The chemical problem at this site is how to cover exposed aromatic and methionine side chains while accommodating the polar and charged groups among them. The target is a DUF1036 domain-containing protein from Bacillus, possibly just one domain of it, and the binder is a nanobody. All structures and binding effects here come from computation, and none has been measured.

Target: MAVFFLNNSGLHVKVAFGHPDDNCGMNGWRVLGWRFVPRFTRVQLWEHSAKNRGFVYYAEVPNTNTNWGGTDTSNYIPSSDFNRCWSETPGPDDRRVGFKFLTSREDDFEIKIE

Starting nanobody: QVQLVESGGGSVQAGGSLRLSCAASGSTSRIWYIGWFRQAPGKEREGVAALLLPFGTPYYADSVKGRFTVSLDNAKNTVYLQMNSLKPEDTALYYCAALLEYTREALRPEDYDYWGQGTQVTVSA

Predicted starting complex, target first:
């Protein structure tokens, strides 16, 4: 039971990922990054059941304008590695990125970028 | 199982303010929305405001936009409804409710799974 990220884009990316976390308040979510994902590589992002859960992601090619995300929600996140509650106050150098929101009905779930 | 306890109701004159509280307990990790609803005598229960908990996104009925603000205090597992510029037509029994599914419409009372017992708000002319 896990959430996987498949980088089928042919480009090396880094990923910011958000998932439910009971330590982050009432249906609070944790957001963490940066997970480096080489081209044509599948990685495990979260080792829990995805069943009836939601997730967010943002991915980008480092030092470029190429990204995968969306307009479903946004947050400020740092350029360095981070792991915090979605609701935490951003740092002064955090940048705003748009996340893609996904839901799963199954225990296993795969996020794919192309 | 989710338990919801409202507080903060009372009487105020038109133009006044009140803040309602909805304290949530139990299985709160699966709640997608906390919503505020109201019912005046002889009328159907209607949506007032709701908060999409993962992202803090608020939703408001047109009749309260700009006057009411919904917010969350994660430390207390409590959702607030700040009601400003109150009018006599805001008089109602106010309920908080929890919706355990993600949906496109946040203000439909028939979609909500768990309900508080209500707190009375009375606005005199």
């Amino acid at each position: 039971m896990a959430v996987f990220f498949l980088n089928n884009s042919g480009l090396h990316v880094k990923v910011a990922f958000g998932h439910p976390d009971d330590n982050c308040g009432m249906n609070g979510w944790r957001v963490l990054g940066w997970r480096f994902v080489p081209r044509f590589t599948r990685v495990q992002l979260w080792e829990h059941s995805a069943k009836n859960r939601g997730f967010v992601y943002y991915a980008e090619v480092p030092n470029t304008n190429t990204n995968w995300g969306g307009t479903d929600t946004s947050n400020y996140i740092p350029s360095s590695d981070f792991n915090r509650c979605w609701s935490e106050t951003p740092g002064p150098d955090d940048r705003r990125v748009g996340f893609k929101f996904l839901t799963s009905r199954e225990d296993d779930f795969e996020i794919k970028i192309e | 199982q989710v338990q919801l306890v409202e507080s903060g109701g009372g009487s105020v004159q038109a133009g006044g303010s009140l803040r309602l509280s909805c304290a949530a307990s139990g299985s709160t990790s699966r709640i997608w929305y906390i919503g505020w609803f109201r019912q005046a005598p002889g009328k159907e229960r209607e949506g007032v405001a709701a908060l999409l908990l993962p992202f803090g996104t608020p939703y408001y009925a047109d009749s309260v936009k700009g006057r009411f603000t919904v917010s969350l205090d994660n430390a207390k597992n409590t959702v607030y409804l700040q009601m400003n510029s109150l009018k006599p037509e805001d008089t109602a029994l106010y309920y908080c409710a929890a919706l355990l599914e993600y949906t496109r419409e946040a203000l439909r009372p028939e979609d909500y799974d768990y309900w508080g017992q209500g707190t009375q708000v009375t606005v005199s002319a």

Numbering is sequential along each chain, with no antibody scheme, and residues are the binder's unless marked as the target's. Initially, CDR1 meets the target's Met26–Asn27 loop and Arg53, CDR2 reaches from that loop across target Trp29, and CDR3 touches target Phe101. Each mutant is built on and compared with the incumbent, the best design so far.

## Ile31Pro + Tyr102Phe

With Ile31Pro + Tyr102Phe installed, the nanobody is predicted to be a far inferior binder, with no reliable pose. In the incumbent, the Ile31 backbone hydrogen-bonds to target Asn27, and Tyr102 rests on target Phe101. Proline removes a backbone NH and constrains CDR1, while phenylalanine drops a hydroxyl. Either could be responsible.

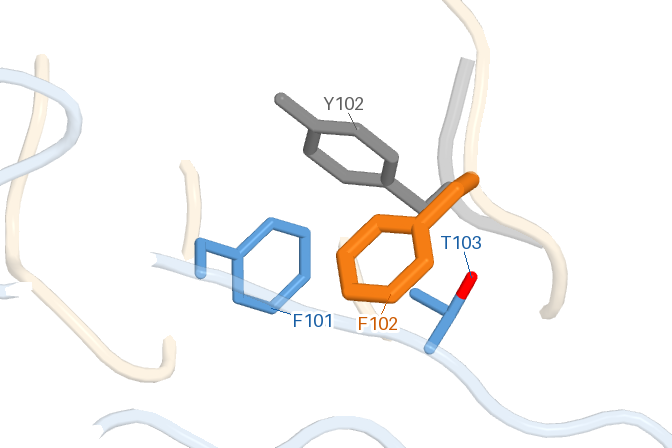
Tyr102Phe overlaid on the incumbent's pose near target Phe101 and Thr103, with the old side chain gray, the new one orange and target residues blue. Dashes in these pictures mark polar contacts in a single prediction; the discussion ignores those that don't recur across predictions.

## Leu53Tyr

Should the binder carry Leu53Tyr, its predicted affinity falls sharply, and no dependable pose emerges. Leu53, in CDR2, lies against target Met26 and Asn27. A long, rigid phenol may simply not fit there.

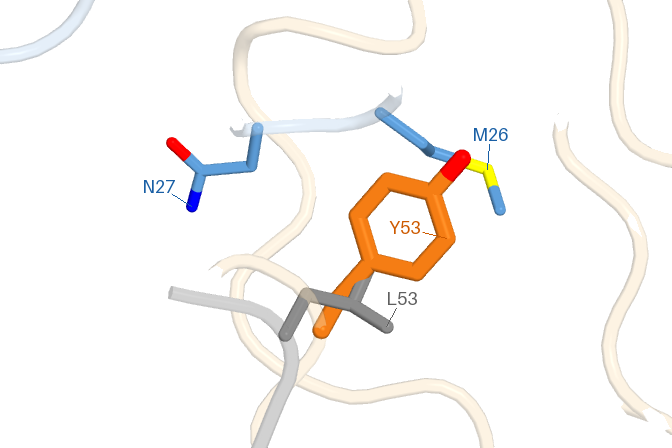
Leu53Tyr overlaid on the incumbent's pose beside target Met26 and Asn27.

## Leu53Phe

Leu53Phe is computed to be unfavorable. The ring keeps target Met26 but loses target Asn27. Ser29 gains hydrogen bonds to target Asp22 and Arg53, yet Trp32 leaves target Trp29, and Phe55 leaves target Val56 and Trp86. Even without a hydroxyl, a ring here seems to shift the interface.

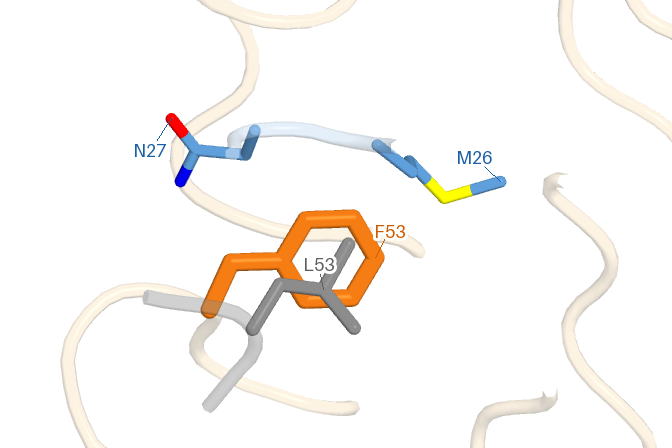
Leu53Phe beside target Met26 and Asn27.

## Thr28Asp + Pro54Asp

Thr28Asp + Pro54Asp makes a much poorer binder in the model, which cannot place it reliably. Thr28 normally contacts target Met26, and Pro54 sits against target Asn27 and Trp29. Carboxylates are costly to bury against such uncharged partners, though the two effects cannot be separated.

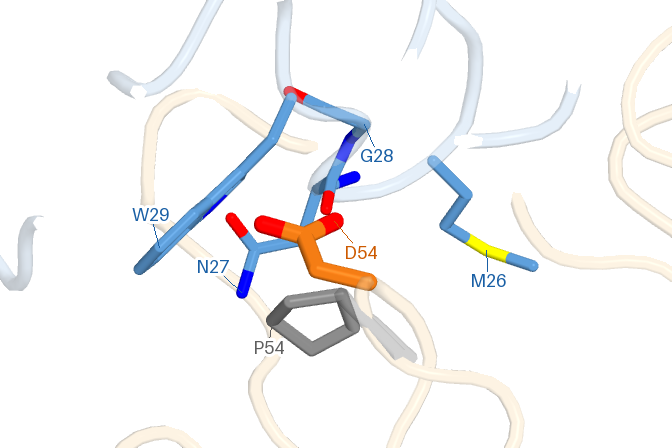
Pro54Asp overlaid on the incumbent's pose beside target Met26, Asn27, Gly28 and Trp29.

## Phe55Val + Tyr102Ser

If the binder carries Phe55Val + Tyr102Ser, its expected affinity drops steeply, and its pose is uncertain. Phe55 spans target Trp29, Val56, Thr73, Trp86 and Phe101, and Tyr102 also covers that phenylalanine. Two rings go at once, so this does not show that either alone is essential.

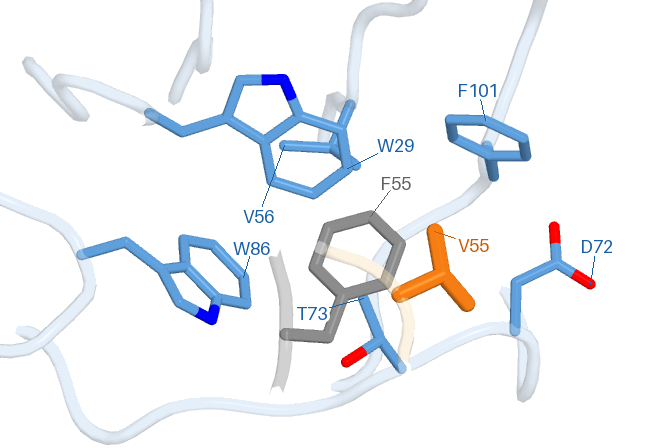
Phe55Val among target Trp29, Val56, Asp72, Thr73, Trp86 and Phe101.

## Phe55Thr

The prediction for Phe55Thr is favorable, and this mutant becomes the incumbent. Threonine retains only target Trp29 and Thr73 from the ring's partners, and Trp32 also loses target Trp29. Lost contacts do not explain a gain, but perhaps a small polar residue lets CDR2 settle more comfortably. Since threonine is about the size of valine, suspicion in the previous mutant shifts toward Tyr102Ser or the missing hydroxyl at 55.

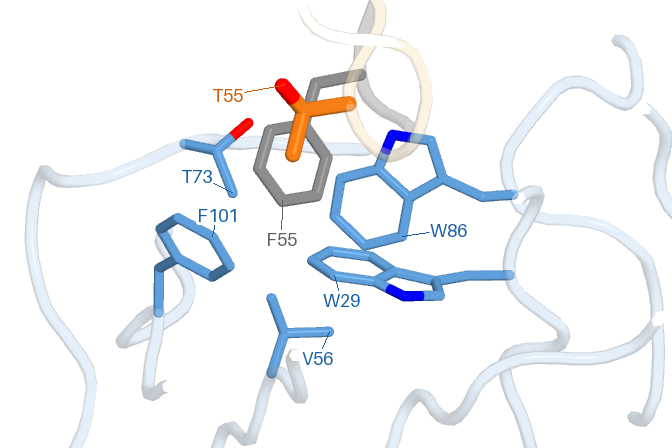
Phe55Thr among target Trp29, Val56, Thr73, Trp86 and Phe101.

## Leu53Glu

With Leu53Glu in place, the binder is expected to be far inferior, and it has no trustworthy pose. In the new incumbent, Leu53 rests on target Met26 alone. A thioether offers a carboxylate little compensation for shedding its water, which is a likely reason.

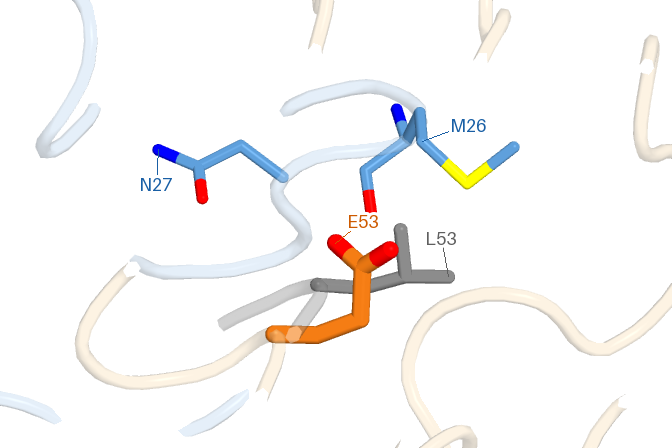
Leu53Glu beside target Met26 and Asn27.

## Leu53Val

Should the binder carry Leu53Val, its modelled affinity falls. Valine still touches target Met26, and Ile34 now joins it. However, framework Asn74 loses its hydrogen bond to that methionine's backbone, and Asn77 loses contact with the same residue. Leucine's length and shape appear to matter as well as its hydrophobicity.

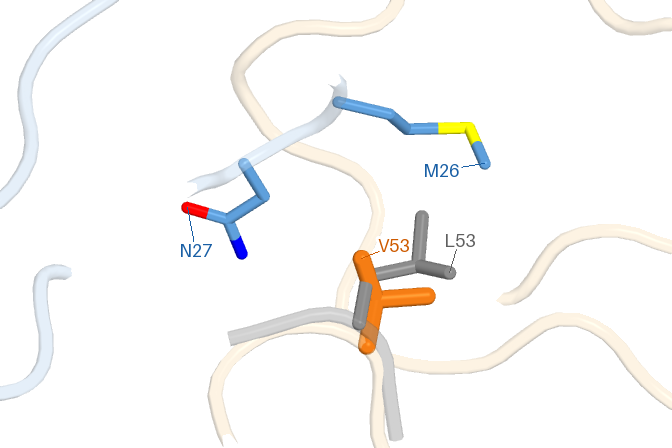
Leu53Val beside target Met26 and Asn27.

## Ser29Val

Ser29Val comes out strongly unfavorable in the calculation, with no settled pose. Ser29, in CDR1, only grazes target Asp22, Asn27 and Arg53, so contacts explain little. A branched nonpolar group may suit these polar surroundings poorly or alter the loop's shape.

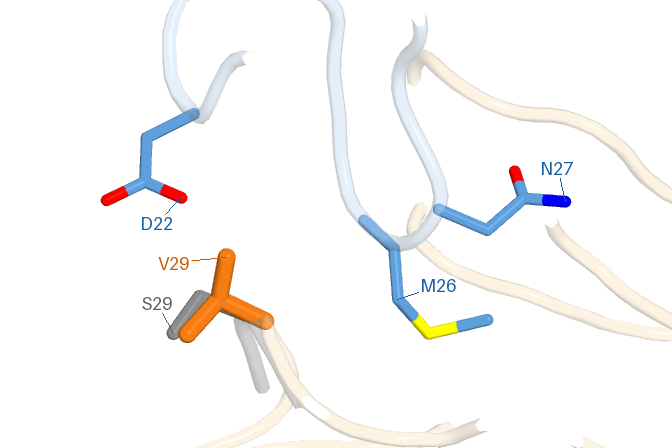
Ser29Val near target Asp22, Met26 and Asn27.

## Pro54Ala

Pro54Ala yields a much weaker predicted binder. Alanine keeps proline's contact with target Trp29 and adds target Phe101, while Ser29 gains a hydrogen bond to target Asp22. But Thr55 leaves target Trp29, and Arg30 loses both its hydrogen bond to the target Lys51 backbone and its contact with target Arg53. Proline's rigidity probably helps seat both loops.

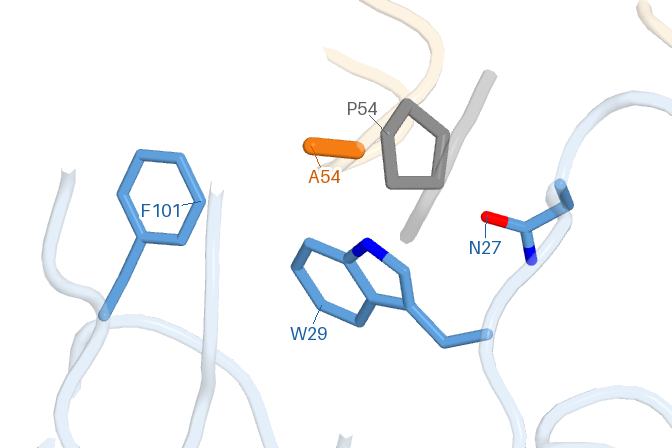
Pro54Ala beside target Asn27, Trp29 and Phe101.

## Arg30Asn + Tyr102Trp

With Arg30Asn + Tyr102Trp, computed affinity falls a long way. Arg30 bonds to the target Lys51 backbone and lies along target Arg53 despite their like charges, whereas the shorter asparagine merely brushes target Asn27, Asn52 and Arg53. Trp102 keeps target Phe101 but loses tyrosine's contact with target Thr103.

Elsewhere, Trp32 trades target Arg53 for target Trp29, Thr55 leaves that tryptophan, and Leu52 reaches target Phe101. Neither replacement can be singled out.

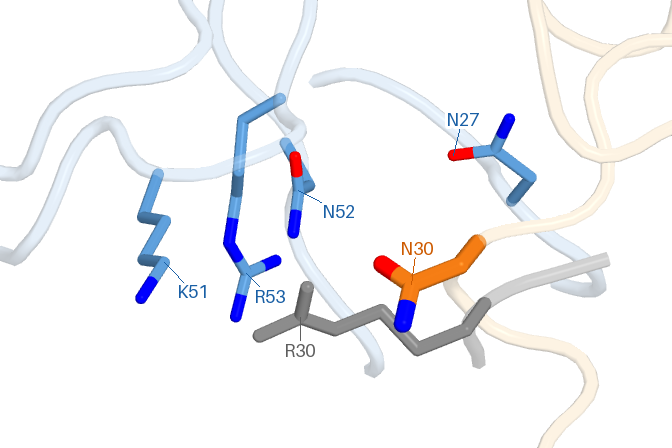
Arg30Asn near target Asn27, Lys51, Asn52 and Arg53.

## Ser29Phe

Ser29Phe is predicted to be highly unfavorable. The ring presses against target Asp22, which serine only skims, but neighboring Arg30 loses its hold on target Lys51 and Arg53. Added bulk seems to displace a more useful side chain.

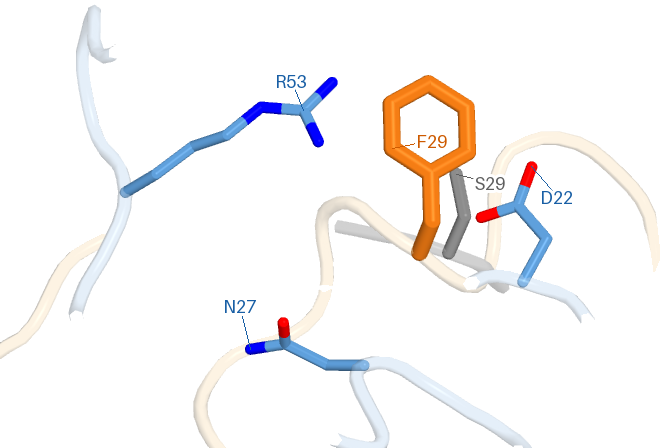
Ser29Phe near target Asp22, Asn27 and Arg53.

## Thr55Ser + Leu100Ile

With Thr55Ser + Leu100Ile installed, the nanobody is predicted to be a far superior binder, and it becomes the incumbent. Ser55 keeps target Trp29, gives up target Thr73 and forms a backbone hydrogen bond to target Trp86. In CDR3, Leu100 only grazes target Asn52, and Ile100 has no persistent target contact. Asn74 loses its bond to the target Met26 backbone.

Removing threonine's methyl may allow the new hydrogen bond, but isoleucine could also help by shaping CDR3, so the credit belongs to the pair.

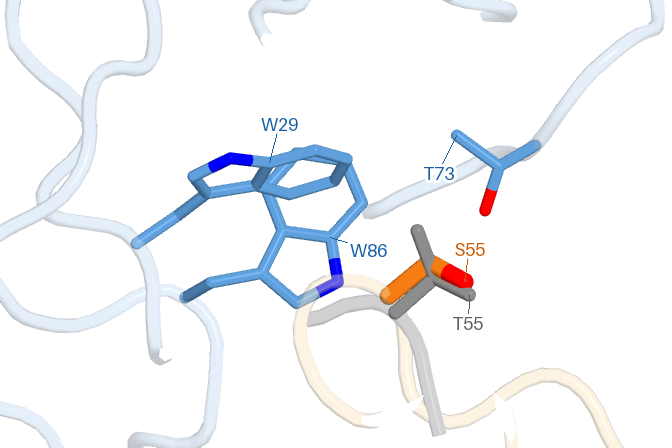
Thr55Ser beside target Trp29, Thr73 and Trp86.

## Arg30Glu + Tyr102Asn

Should the binder carry Arg30Glu + Tyr102Asn, its predicted affinity plunges, and no credible pose remains. Glutamate might look complementary to target Arg53, but it cannot donate arginine's hydrogen bond to the target Lys51 backbone. Asparagine meanwhile removes the ring covering target Phe101 and Thr103. Either loss could account for the result.

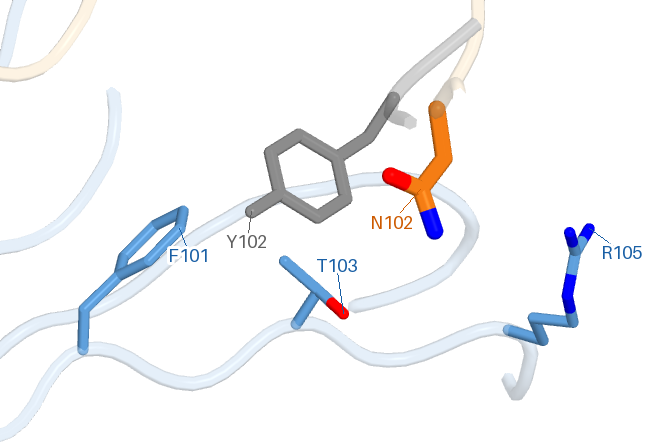
Tyr102Asn overlaid on the incumbent's pose near target Phe101, Thr103 and Arg105.

## Ser29Pro

Ser29Pro is modelled as very unfavorable, and its placement is unreliable. Serine's light touch on target Asp22, Asn27 and Arg53 offers little explanation. Like valine and phenylalanine, proline removes the hydroxyl and adds nonpolar bulk, so CDR1 may need a small polar residue here.

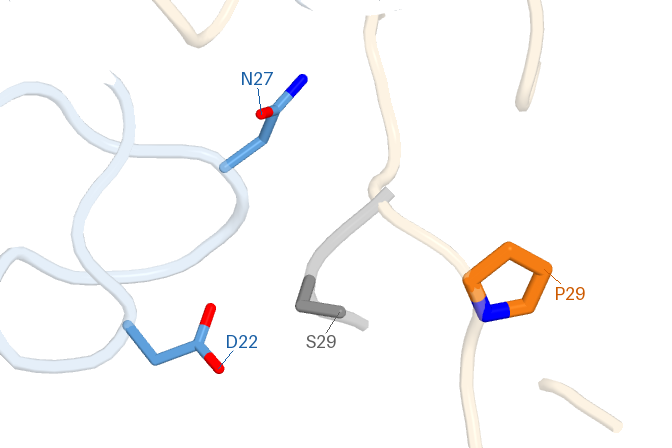
Ser29Pro overlaid on the incumbent's pose near target Asp22 and Asn27.

## Ser55Leu

Ser55Leu gives an inferior binder in the prediction. Leucine contacts target Trp29, Thr73, Trp86 and Phe101, and Trp32 regains target Trp29, but the backbone hydrogen bond to target Trp86 disappears. As with phenylalanine, broader nonpolar contact does not pay, possibly because bulk keeps CDR2 from its preferred position.

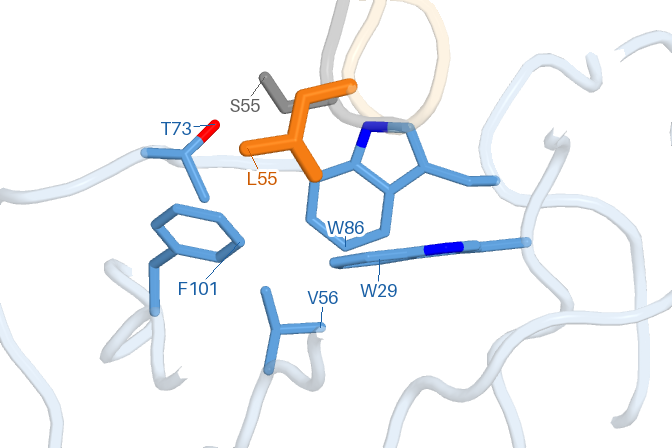
Ser55Leu among target Trp29, Val56, Thr73, Trp86 and Phe101.

## What the predictions favor

The best design carries Phe55Ser + Leu100Ile relative to the start, reached by way of Thr55. It is predicted to bind far better than the starting nanobody, and its modelled interface is confident.

Final nanobody: QVQLVESGGGSVQAGGSLRLSCAASGSTSRIWYIGWFRQAPGKEREGVAALLLPSGTPYYADSVKGRFTVSLDNAKNTVYLQMNSLKPEDTALYYCAALIEYTREALRPEDYDYWGQGTQVTVSA

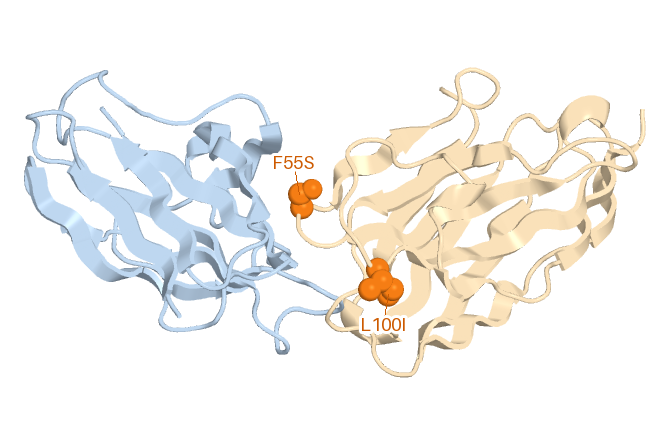
The final complex, with the target pale blue, the binder pale orange and side chains that differ from the start as orange spheres.

Around target Met26, the predictions favor leucine at 53 over aromatic, shorter or acidic side chains, with Ala24, Thr28 and Asn77 completing the contact. Against target Trp29, they favor a rigid Pro54 followed by a small hydroxyl-bearing residue, best of all Ser55 with its backbone bond to target Trp86, tested alongside Ile100.

In CDR1, Ser29 is preferred despite its slight contact. Arg30 reaches the target Lys51 backbone, the Ile31 backbone bonds to target Asn27, and Trp32 covers target Arg53, Gly54 and Phe101. In CDR3, Tyr102 covers target Phe101 and Thr103. Keeping these four is prudent, although Trp32 is never replaced and the others change only in double mutants.

The predictions argue against nonpolar bulk at 29, large hydrophobes at 55, charge at 53 and loss of the proline at 54. Added contacts deserve little trust when they come at the expense of the hydrogen bonds to target Lys51 or Trp86.